The binder covered a mixed surface on its target, a nitroreductase family deazaflavin-dependent oxidoreductase from Amycolatopsis. The site took in a methionine-rich N-terminal segment, hydrophobic strands, arginine-bearing loops and a helix presenting a tryptophan.

Target sequence: MDVRAMNAEMTAKLIDAPAEPPPEGGYALRVVETRGRRTGEPRRVPLAVVARDGGQYLVSPVRDRDWVENLLATPECALLSDGRREECRADPAGGGEAAGVVAAYLAAMSVPWAIRAFPVPQDATPAQILEHLPGMAVFRLSTVDTR

Starting minibinder, 94 residues: MSKKEEKKRKKQRKEILKLLAEAIEAIENDDPKAGELVRKAIFAAADYDPALAAFFFDNTDRKEDVDLEDPEVQKFLLKVAKDMFKDIAKILAQ

Predicted starting complex, target first:
């Protein structure tokens, strides 16, 4: 099973699919394009974009993921959907902000294997989440004005 | 949603459930077509609800230096797919 080839095929389909804005306290799917930290080549993966308190965020249940390490090295990224490209910057978030974002993600998530990837249960309190944040990753997205 | 659209989605769920069952059986029997059946089931599920496929790929995102041709890596990925497919089947059967 070639999961990288399958991911490439899936992201190609999702880039052209219609996209709804993420509802407050929920998420919407986007293809996120990062730069490979070793190659500089574009890397694409479908991710949930969480909307909370007027901000948008990416969440990883574990820090040891390729897209997380790419963003830590190169925070400039893009959101791809609906045949469009939105240039962004992903900055690490921590503390109460990040714990709140993880809580919102878990509360909105209905996909069992996405929930099980976290080191906390779906109903974890912000305090429990805060305890485990070093093993996770949360990024705040901001739009980059290139015009 | 119209009654026609609701009937179409119910038919789609039934077809996906069949594909999931076939993929699970192939994995359990060490069928050499298991990988092809997994791919078919994931993309059928994605056509119904993209989140079902998207979180599979995020959950299996791996560092560039992992050898996906390693037979032990492949066995692990097929086991992960089987467990996810059982969950997808529960979601779609509700």
């Amino acid at each position: 099973m070639d999961v990288r080839a399958m991911n490439a095929e899936m992201t190609a389909k999702l880039i052209d699919a219609p996209a709804e804005p993420p509802p407050e306290g929920g998420y919407a799917l986007r293809v996120v394009e990062t730069r490979g930290r070793r190659t500089g080549e574009p890397r694409r993966v479908p991710l949930a974009v969480v909307a909370r308190d007027g901000g948008q965020y990416l969440v990883s249940p574990v820090r040891d993921r390729d897209w997380v390490e790419n963003l830590l090295a190169t925070p400039e990224c893009a959101l791809l959907s609906d045949g469009r490209r939105e240039e962004c910057r992903a900055d690490p978030a921590g503390g109460g902000e990040a714990a709140g974002v993880v809580a919102a993600y878990l509360a909105a998530m209905s996909v069992p294997w996405a929930i099980r990837a976290f080191p906390v249960p779906q109903d974890a309190t912000p305090a429990q989440i805060l305890e485990h944040l070093p093993g996770m990753a949360v990024f705040r997205l901001s739009t980059v004005d290139t015009r | 949603m119209s009654k026609k659209e609701e009937k179409k989605r119910k038919k789609q769920r039934k077809e996906i459930l069949k594909l999931l069952a076939e993929a699970i059986e192939a994995i359990e029997n060490d069928d050499p077509k298991a990988g092809e059946l997994v791919r078919k089931a994931i993309f059928a599920a994605a056509d119904y609800d993209p989140a079902l496929a998207a979180f599979f790929f995020d959950n299996t995102d791996r560092k560039e230096d992992v050898d996906l041709e390693d037979p032990e890596v492949q066995k692990f990925l097929l086991k992960v797919a089987k467990d996810m497919f059982k969950d997808i089947a529960k979601i779609l059967a509700q």

At the start, the binder's third helix laid Phe55 and Phe57 against hydrophobic target residues, while its Asp58 paired with target Arg65. The second and fourth helices and the loop after the third completed the interface. All structures and binding outcomes here were computed, and none was measured. In each round, a script made swaps in the best design so far.

## Round 1: positions 51 and 78

With alanine 51 to threonine and leucine 78 to phenylalanine, the predicted interaction gained strength over the starting design. Binder Thr51, in the third helix, only grazed the target, as alanine had. Phe78, in the fourth, offered target Met1 a broader face, which may suit methionine's polarizable sulfur. Neither swap was tested alone, and both were carried forward.

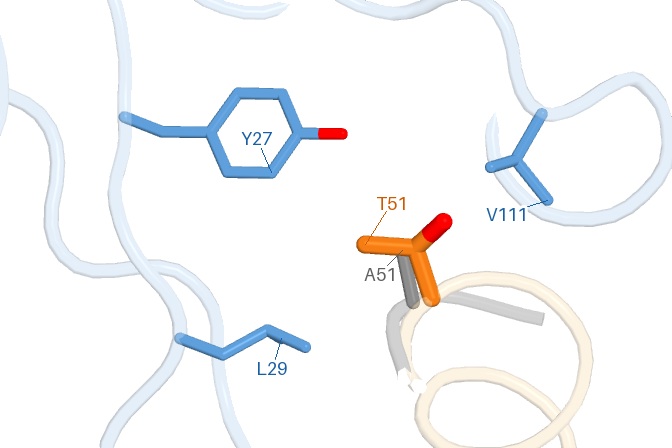
Alanine 51 to threonine near target Tyr27, Leu29 and Val111, with the old side chain gray, the new one orange and target residues blue. Throughout, dashed lines are the polar contacts of just the one model drawn; the text follows the consensus of the predictions, so the two can differ.

## Round 2: positions 59 and 65

Asparagine 59 to tryptophan with aspartate 65 to glutamate appeared to compromise predicted binding. Binder Asn59 had hydrogen-bonded to target Arg65 and the backbone of Trp113, whereas tryptophan found no lasting partner. In the binder's loop, Glu65 preserved the salt bridge to target Arg38 but not the packing. Either loss could have mattered, and both swaps were dropped.

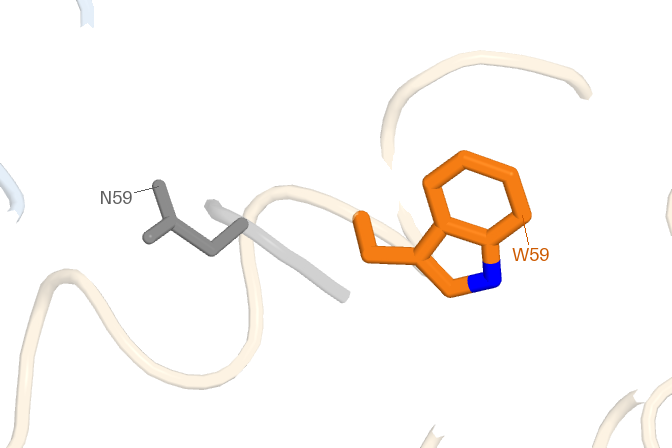
Asparagine 59 to tryptophan, with the old binder overlaid on the new pose and no target residue near enough to draw.

## Round 3: positions 51, 52, 84 and 87

Threonine 51 to valine, leucine 52 to lysine, methionine 84 to valine and aspartate 87 to glutamine yielded a binder expected to grip far less firmly. Binder Met84 and Asp87 had rested against target Trp113, and Asp87 had paired with target Arg116. Disturbing that patch was a possible cause, but the variant could not be placed reliably, leaving its contacts unknown. It was discarded.

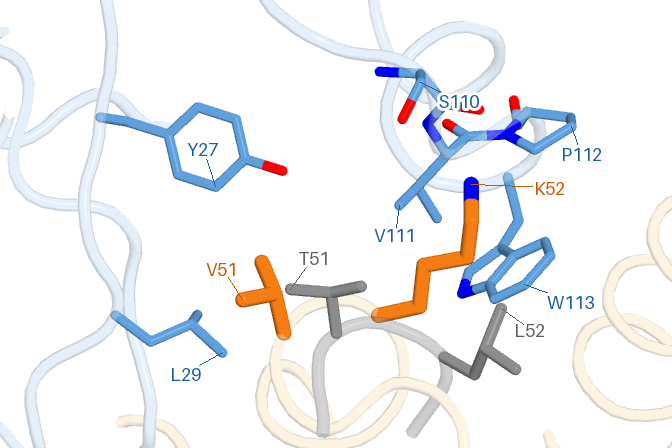
Threonine 51 to valine and leucine 52 to lysine, overlaid on the earlier pose near target Tyr27, Leu29, Val111 and Trp113.

## Round 4: position 52

For leucine 52 to isoleucine, the prediction was impaired binding. Isoleucine pressed on target Trp113, which leucine had only brushed, but binder Phe56 and Phe57 both lost target Val3. Branching close to the backbone may have shifted the third helix, costing more than the new contact supplied. Leucine stayed.

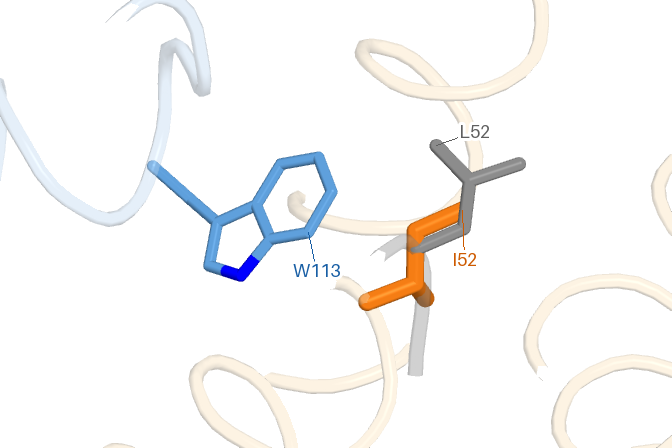
Leucine 52 to isoleucine beside target Trp113.

## Round 5: position 88

Isoleucine 88 to asparagine was predicted to reduce binding sharply. From the binder's fourth helix, Ile88 had lain against target Trp113, and asparagine hardly reached it. A small polar amide was probably a poor cover for the broad indole ring, and the swap was rejected.

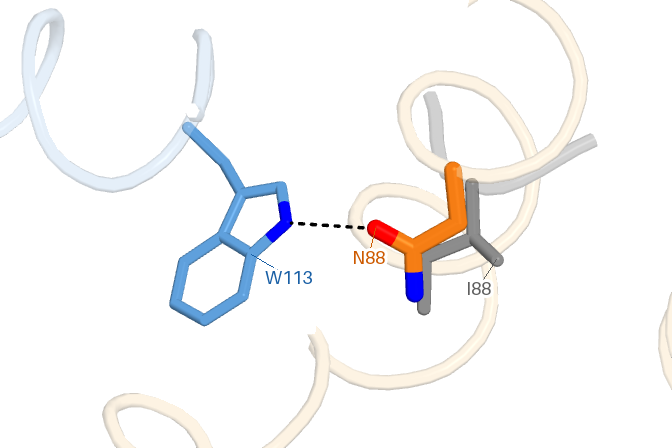
Isoleucine 88 to asparagine beside target Trp113.

## Round 6: position 56

After phenylalanine 56 to leucine, computed affinity was reduced. The binder's ring had contacted target Met1 and Val3, while leucine left both and merely skimmed target Trp113. Hydrophobicity alone seemed insufficient without the ring's reach, so Phe56 remained.

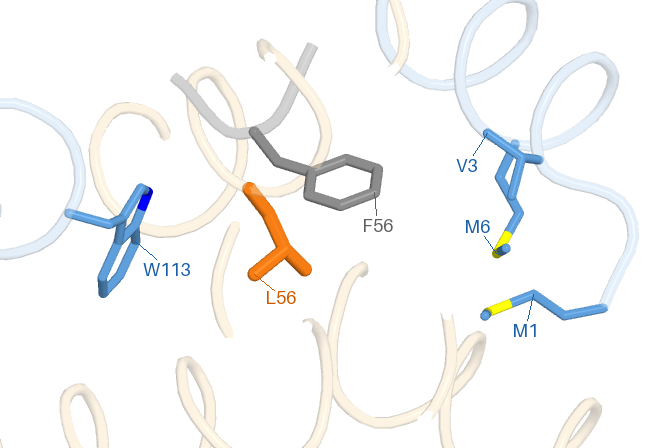
Phenylalanine 56 to leucine among target Met1, Val3, Met6 and Trp113.

## Round 7: positions 54 and 58

With alanine 54 to phenylalanine and aspartate 58 to glutamate, the modelled interaction lost strength against the best design so far. Binder Phe54 added contact with target Leu47 and Ala48. Glu58 retained the salt bridge to target Arg65 but gave up aspartate's packing and its hydrogen bond to target Trp67. Extra size at either site may have spoiled the fit, and neither swap was kept.

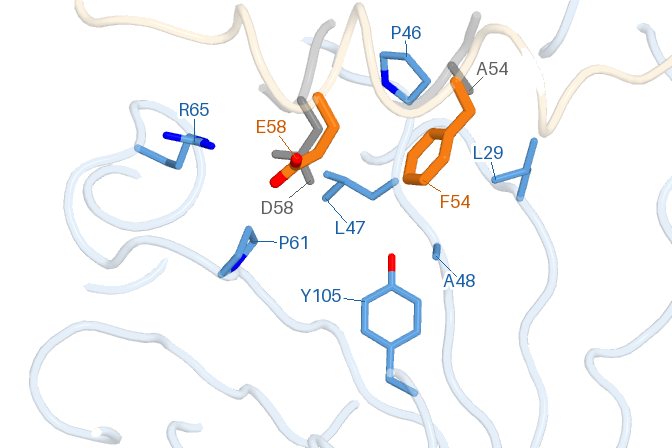
Aspartate 58 to glutamate and alanine 54 to phenylalanine near target Leu29, Pro46, Leu47, Ala48 and Arg65.

## Round 8: position 62

Arginine 62 to aspartate appeared to boost predicted binding. In the binder's loop, arginine had scarcely met the target. Aspartate formed a salt bridge with target Arg4, nestled against Val3 and Arg4, and made a backbone hydrogen bond with target Arg43. A negative charge plausibly suited this arginine-rich patch, and Asp62 joined the best design so far.

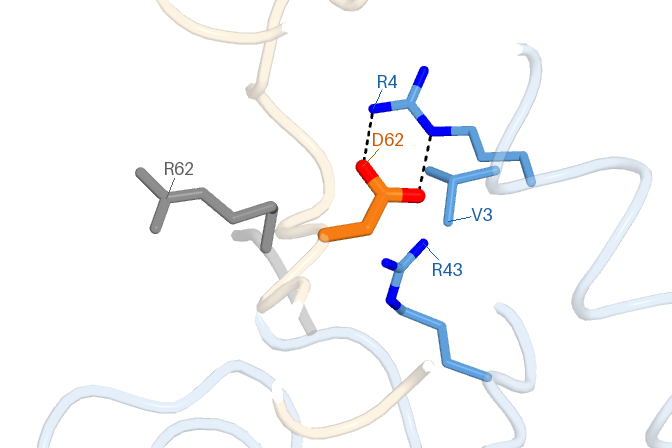
Arginine 62 to aspartate with target Val3, Arg4 and Arg43.

## Round 9: positions 38 and 59

Valine 38 to tyrosine with asparagine 59 to valine gave a binder predicted to hold the target much less firmly. Tyr38, in the binder's second helix, reached target Met6 as well as Met1, but Val59 lost the hydrogen bond to target Trp113's backbone. The echo of round 2 suggested that Asn59 mattered, although neither round isolated it. Both swaps were set aside.

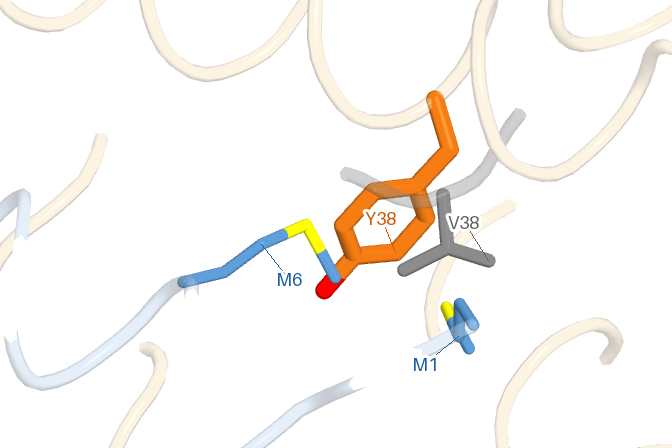
Valine 38 to tyrosine beside target Met1 and Met6.

## Round 10: position 52

The prediction for leucine 52 to lysine was impaired binding. Lysine met target Val111, while binder Phe55, Phe57 and Asp58 each lost some packing. As with isoleucine, a local gain seemed to come at the expense of the rest of the helix. Leucine was again retained.

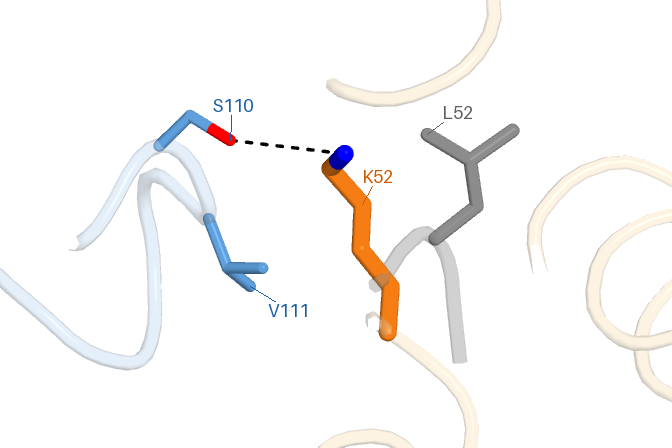
Leucine 52 to lysine near target Ser110 and Val111, with the old binder overlaid on the new pose.

## Round 11: positions 57, 64, 78 and 83

Phenylalanine 57 to tryptophan, glutamate 64 to leucine, phenylalanine 78 to tyrosine and aspartate 83 to asparagine were together predicted to reduce binding greatly. Binder Trp57 gained target Met1 but lost Met10 and Pro46. Leu64 shed glutamate's hydrogen bonds to target Arg37, Arg38 and Thr39. Contacts changed little at binder positions 78 and 83, making the other swaps likelier causes. None was adopted.

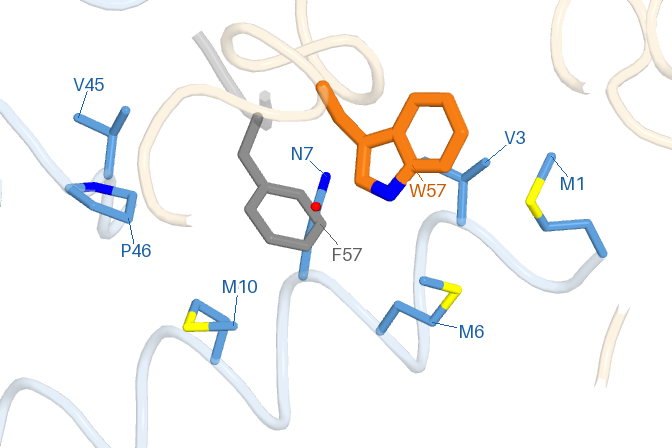
Phenylalanine 57 to tryptophan near target Met1, Val3, Met6, Asn7, Met10 and Pro46.

## Round 12: position 76

After phenylalanine 76 to tyrosine, computed affinity was essentially unchanged. Neither ring made steady contact with the target from this fourth-helix position, so the added hydroxyl presumably had little to offer. The best design so far kept phenylalanine.

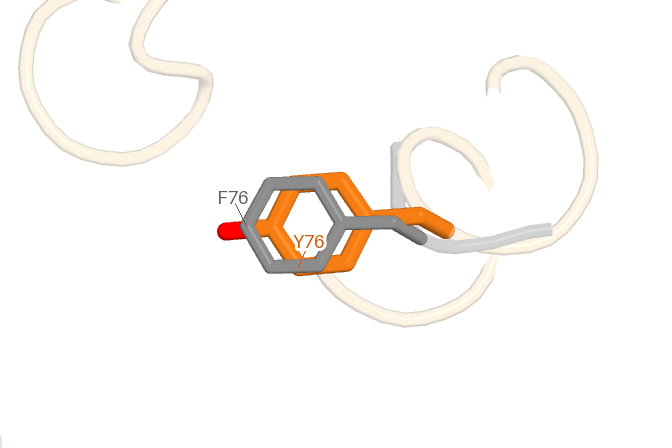
Phenylalanine 76 to tyrosine, with no target residue near enough to draw.

## Round 13: positions 39 and 78

With arginine 39 to histidine and phenylalanine 78 to tyrosine, the predicted interaction kept about the same strength. Binder His39 stayed against target Met6 and replaced the salt bridge to target Glu9 with a hydrogen bond. Tyr78 still leaned on target Met1 and also hydrogen-bonded to its backbone. The swaps may have been individually neutral or offset each other, and neither was carried forward.

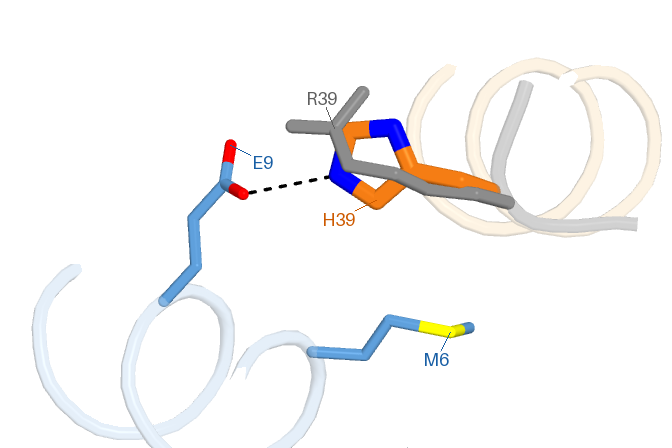
Arginine 39 to histidine beside target Met6 and Glu9.

## Round 14: position 54

Alanine 54 to tryptophan appeared to compromise predicted binding severely. The indole spread across target Leu29, Pro46, Leu47 and Ala48, but the backbone hydrogen bond to target Trp113 vanished, and binder Phe55 lost target Leu29 and Ala48. As in round 7, a large ring here seemed to displace its neighbour. Alanine stayed.

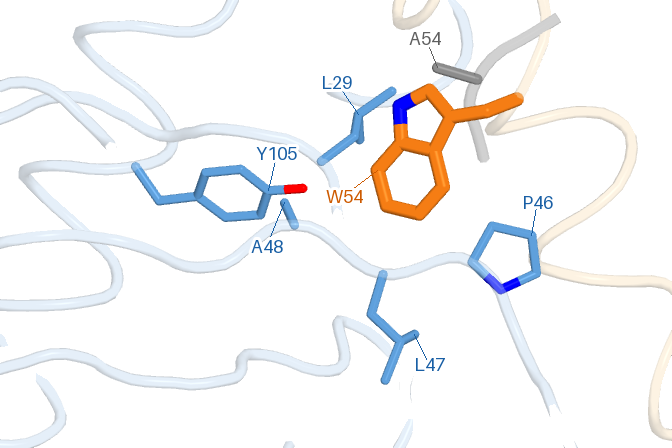
Alanine 54 to tryptophan among target Leu29, Pro46, Leu47, Ala48 and Tyr105.

## Round 15: positions 20, 51, 53 and 76

Leucine 20 to alanine, threonine 51 to histidine, alanine 53 to glycine and phenylalanine 76 to tyrosine yielded a binder expected to grip more firmly. Binder His51 lay against target Tyr27 and hydrogen-bonded to it, as a polar ring can, and binder Phe55 also gained contact with that tyrosine. Binder positions 20 and 76 remained off the interface, and position 53 still only grazed target Met10. Histidine was thus a plausible but unproven contributor, and all four swaps were kept.

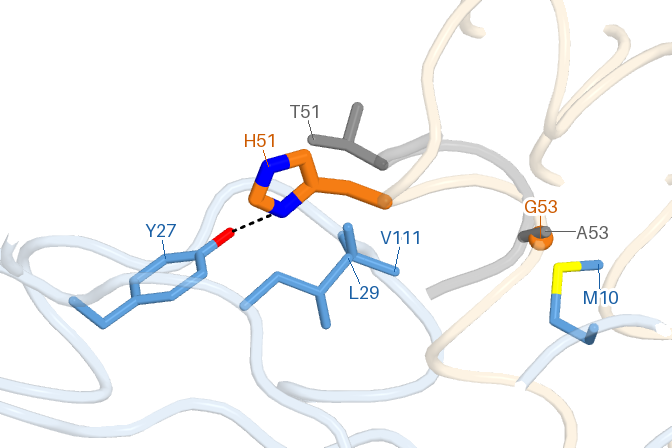
Threonine 51 to histidine and alanine 53 to glycine near target Met10, Tyr27, Leu29 and Val111.

## Round 16: position 43

For phenylalanine 43 to tyrosine, the prediction was greatly impaired binding. In the binder's second helix, Phe43 had rested on target Met6, Glu9 and Met10. Tyrosine added hydrogen bonds to Glu9 and the Met6 backbone but lost the Met6 packing, while binder Asp58 lost its backbone hydrogen bond with target Arg65. Accommodating the hydroxyl may have shifted the binder, though the contacts did not explain so large a drop. The swap was rejected.

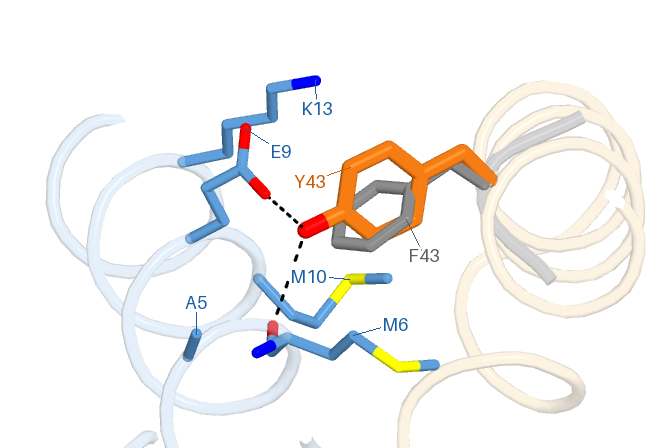
Phenylalanine 43 to tyrosine near target Ala5, Met6, Glu9, Met10 and Lys13.

## The resulting design and its lessons

The overall best design came from round 15 and was predicted to bind far better than the start, with a confidently modelled interface. It differed from the start by Ala20, His51, Gly53, Asp62, Tyr76 and Phe78.

Final sequence: MSKKEEKKRKKQRKEILKLAAEAIEAIENDDPKAGELVRKAIFAAADYDPHLGAFFFDNTDDKEDVDLEDPEVQKYLFKVAKDMFKDIAKILAQ

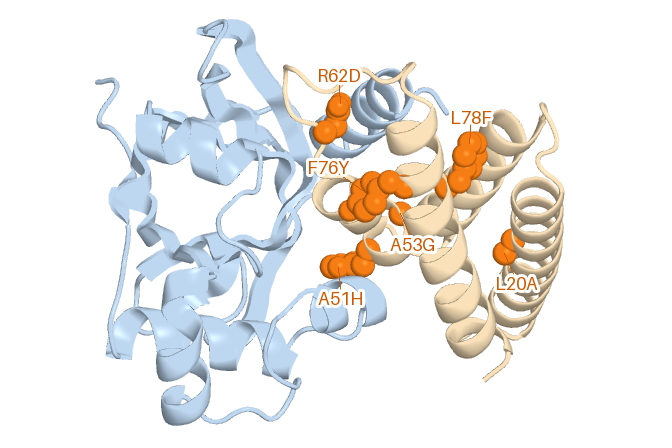
The whole final complex, with the target pale blue, the binder pale orange and side chains that differ from the start as orange spheres.

The predictions favored a hydrophobic centre, with binder Phe43, Phe56 and Phe57 against the target's N-terminal segment, binder Phe55 on the target's strands, and binder Ile88 on target Trp113. Single swaps supported phenylalanine at 43 and 56, isoleucine at 88, leucine at 52 and a small residue at 54. The case for Phe55 and Phe57 rested mainly on their contacts.

Around that centre, they favored acidic side chains facing the target's arginines, most clearly binder Asp62 opposite target Arg4. Contacts and combined swaps also pointed to binder Asp58 for target Arg65 and Trp67, binder Glu64 for the loop around target Arg38, and binder Asp87 for target Arg116. Similar evidence supported hydrogen bonds from binder His51 and Asn59 to target Tyr27 and Trp113, respectively.

The predictions argued against bulky rings at binder position 54, a small polar residue at 88, a hydroxyl on the ring at 43, and a shorter side chain at 56. They also repeatedly disfavored swaps that gained a local contact while the third helix lost its existing ones.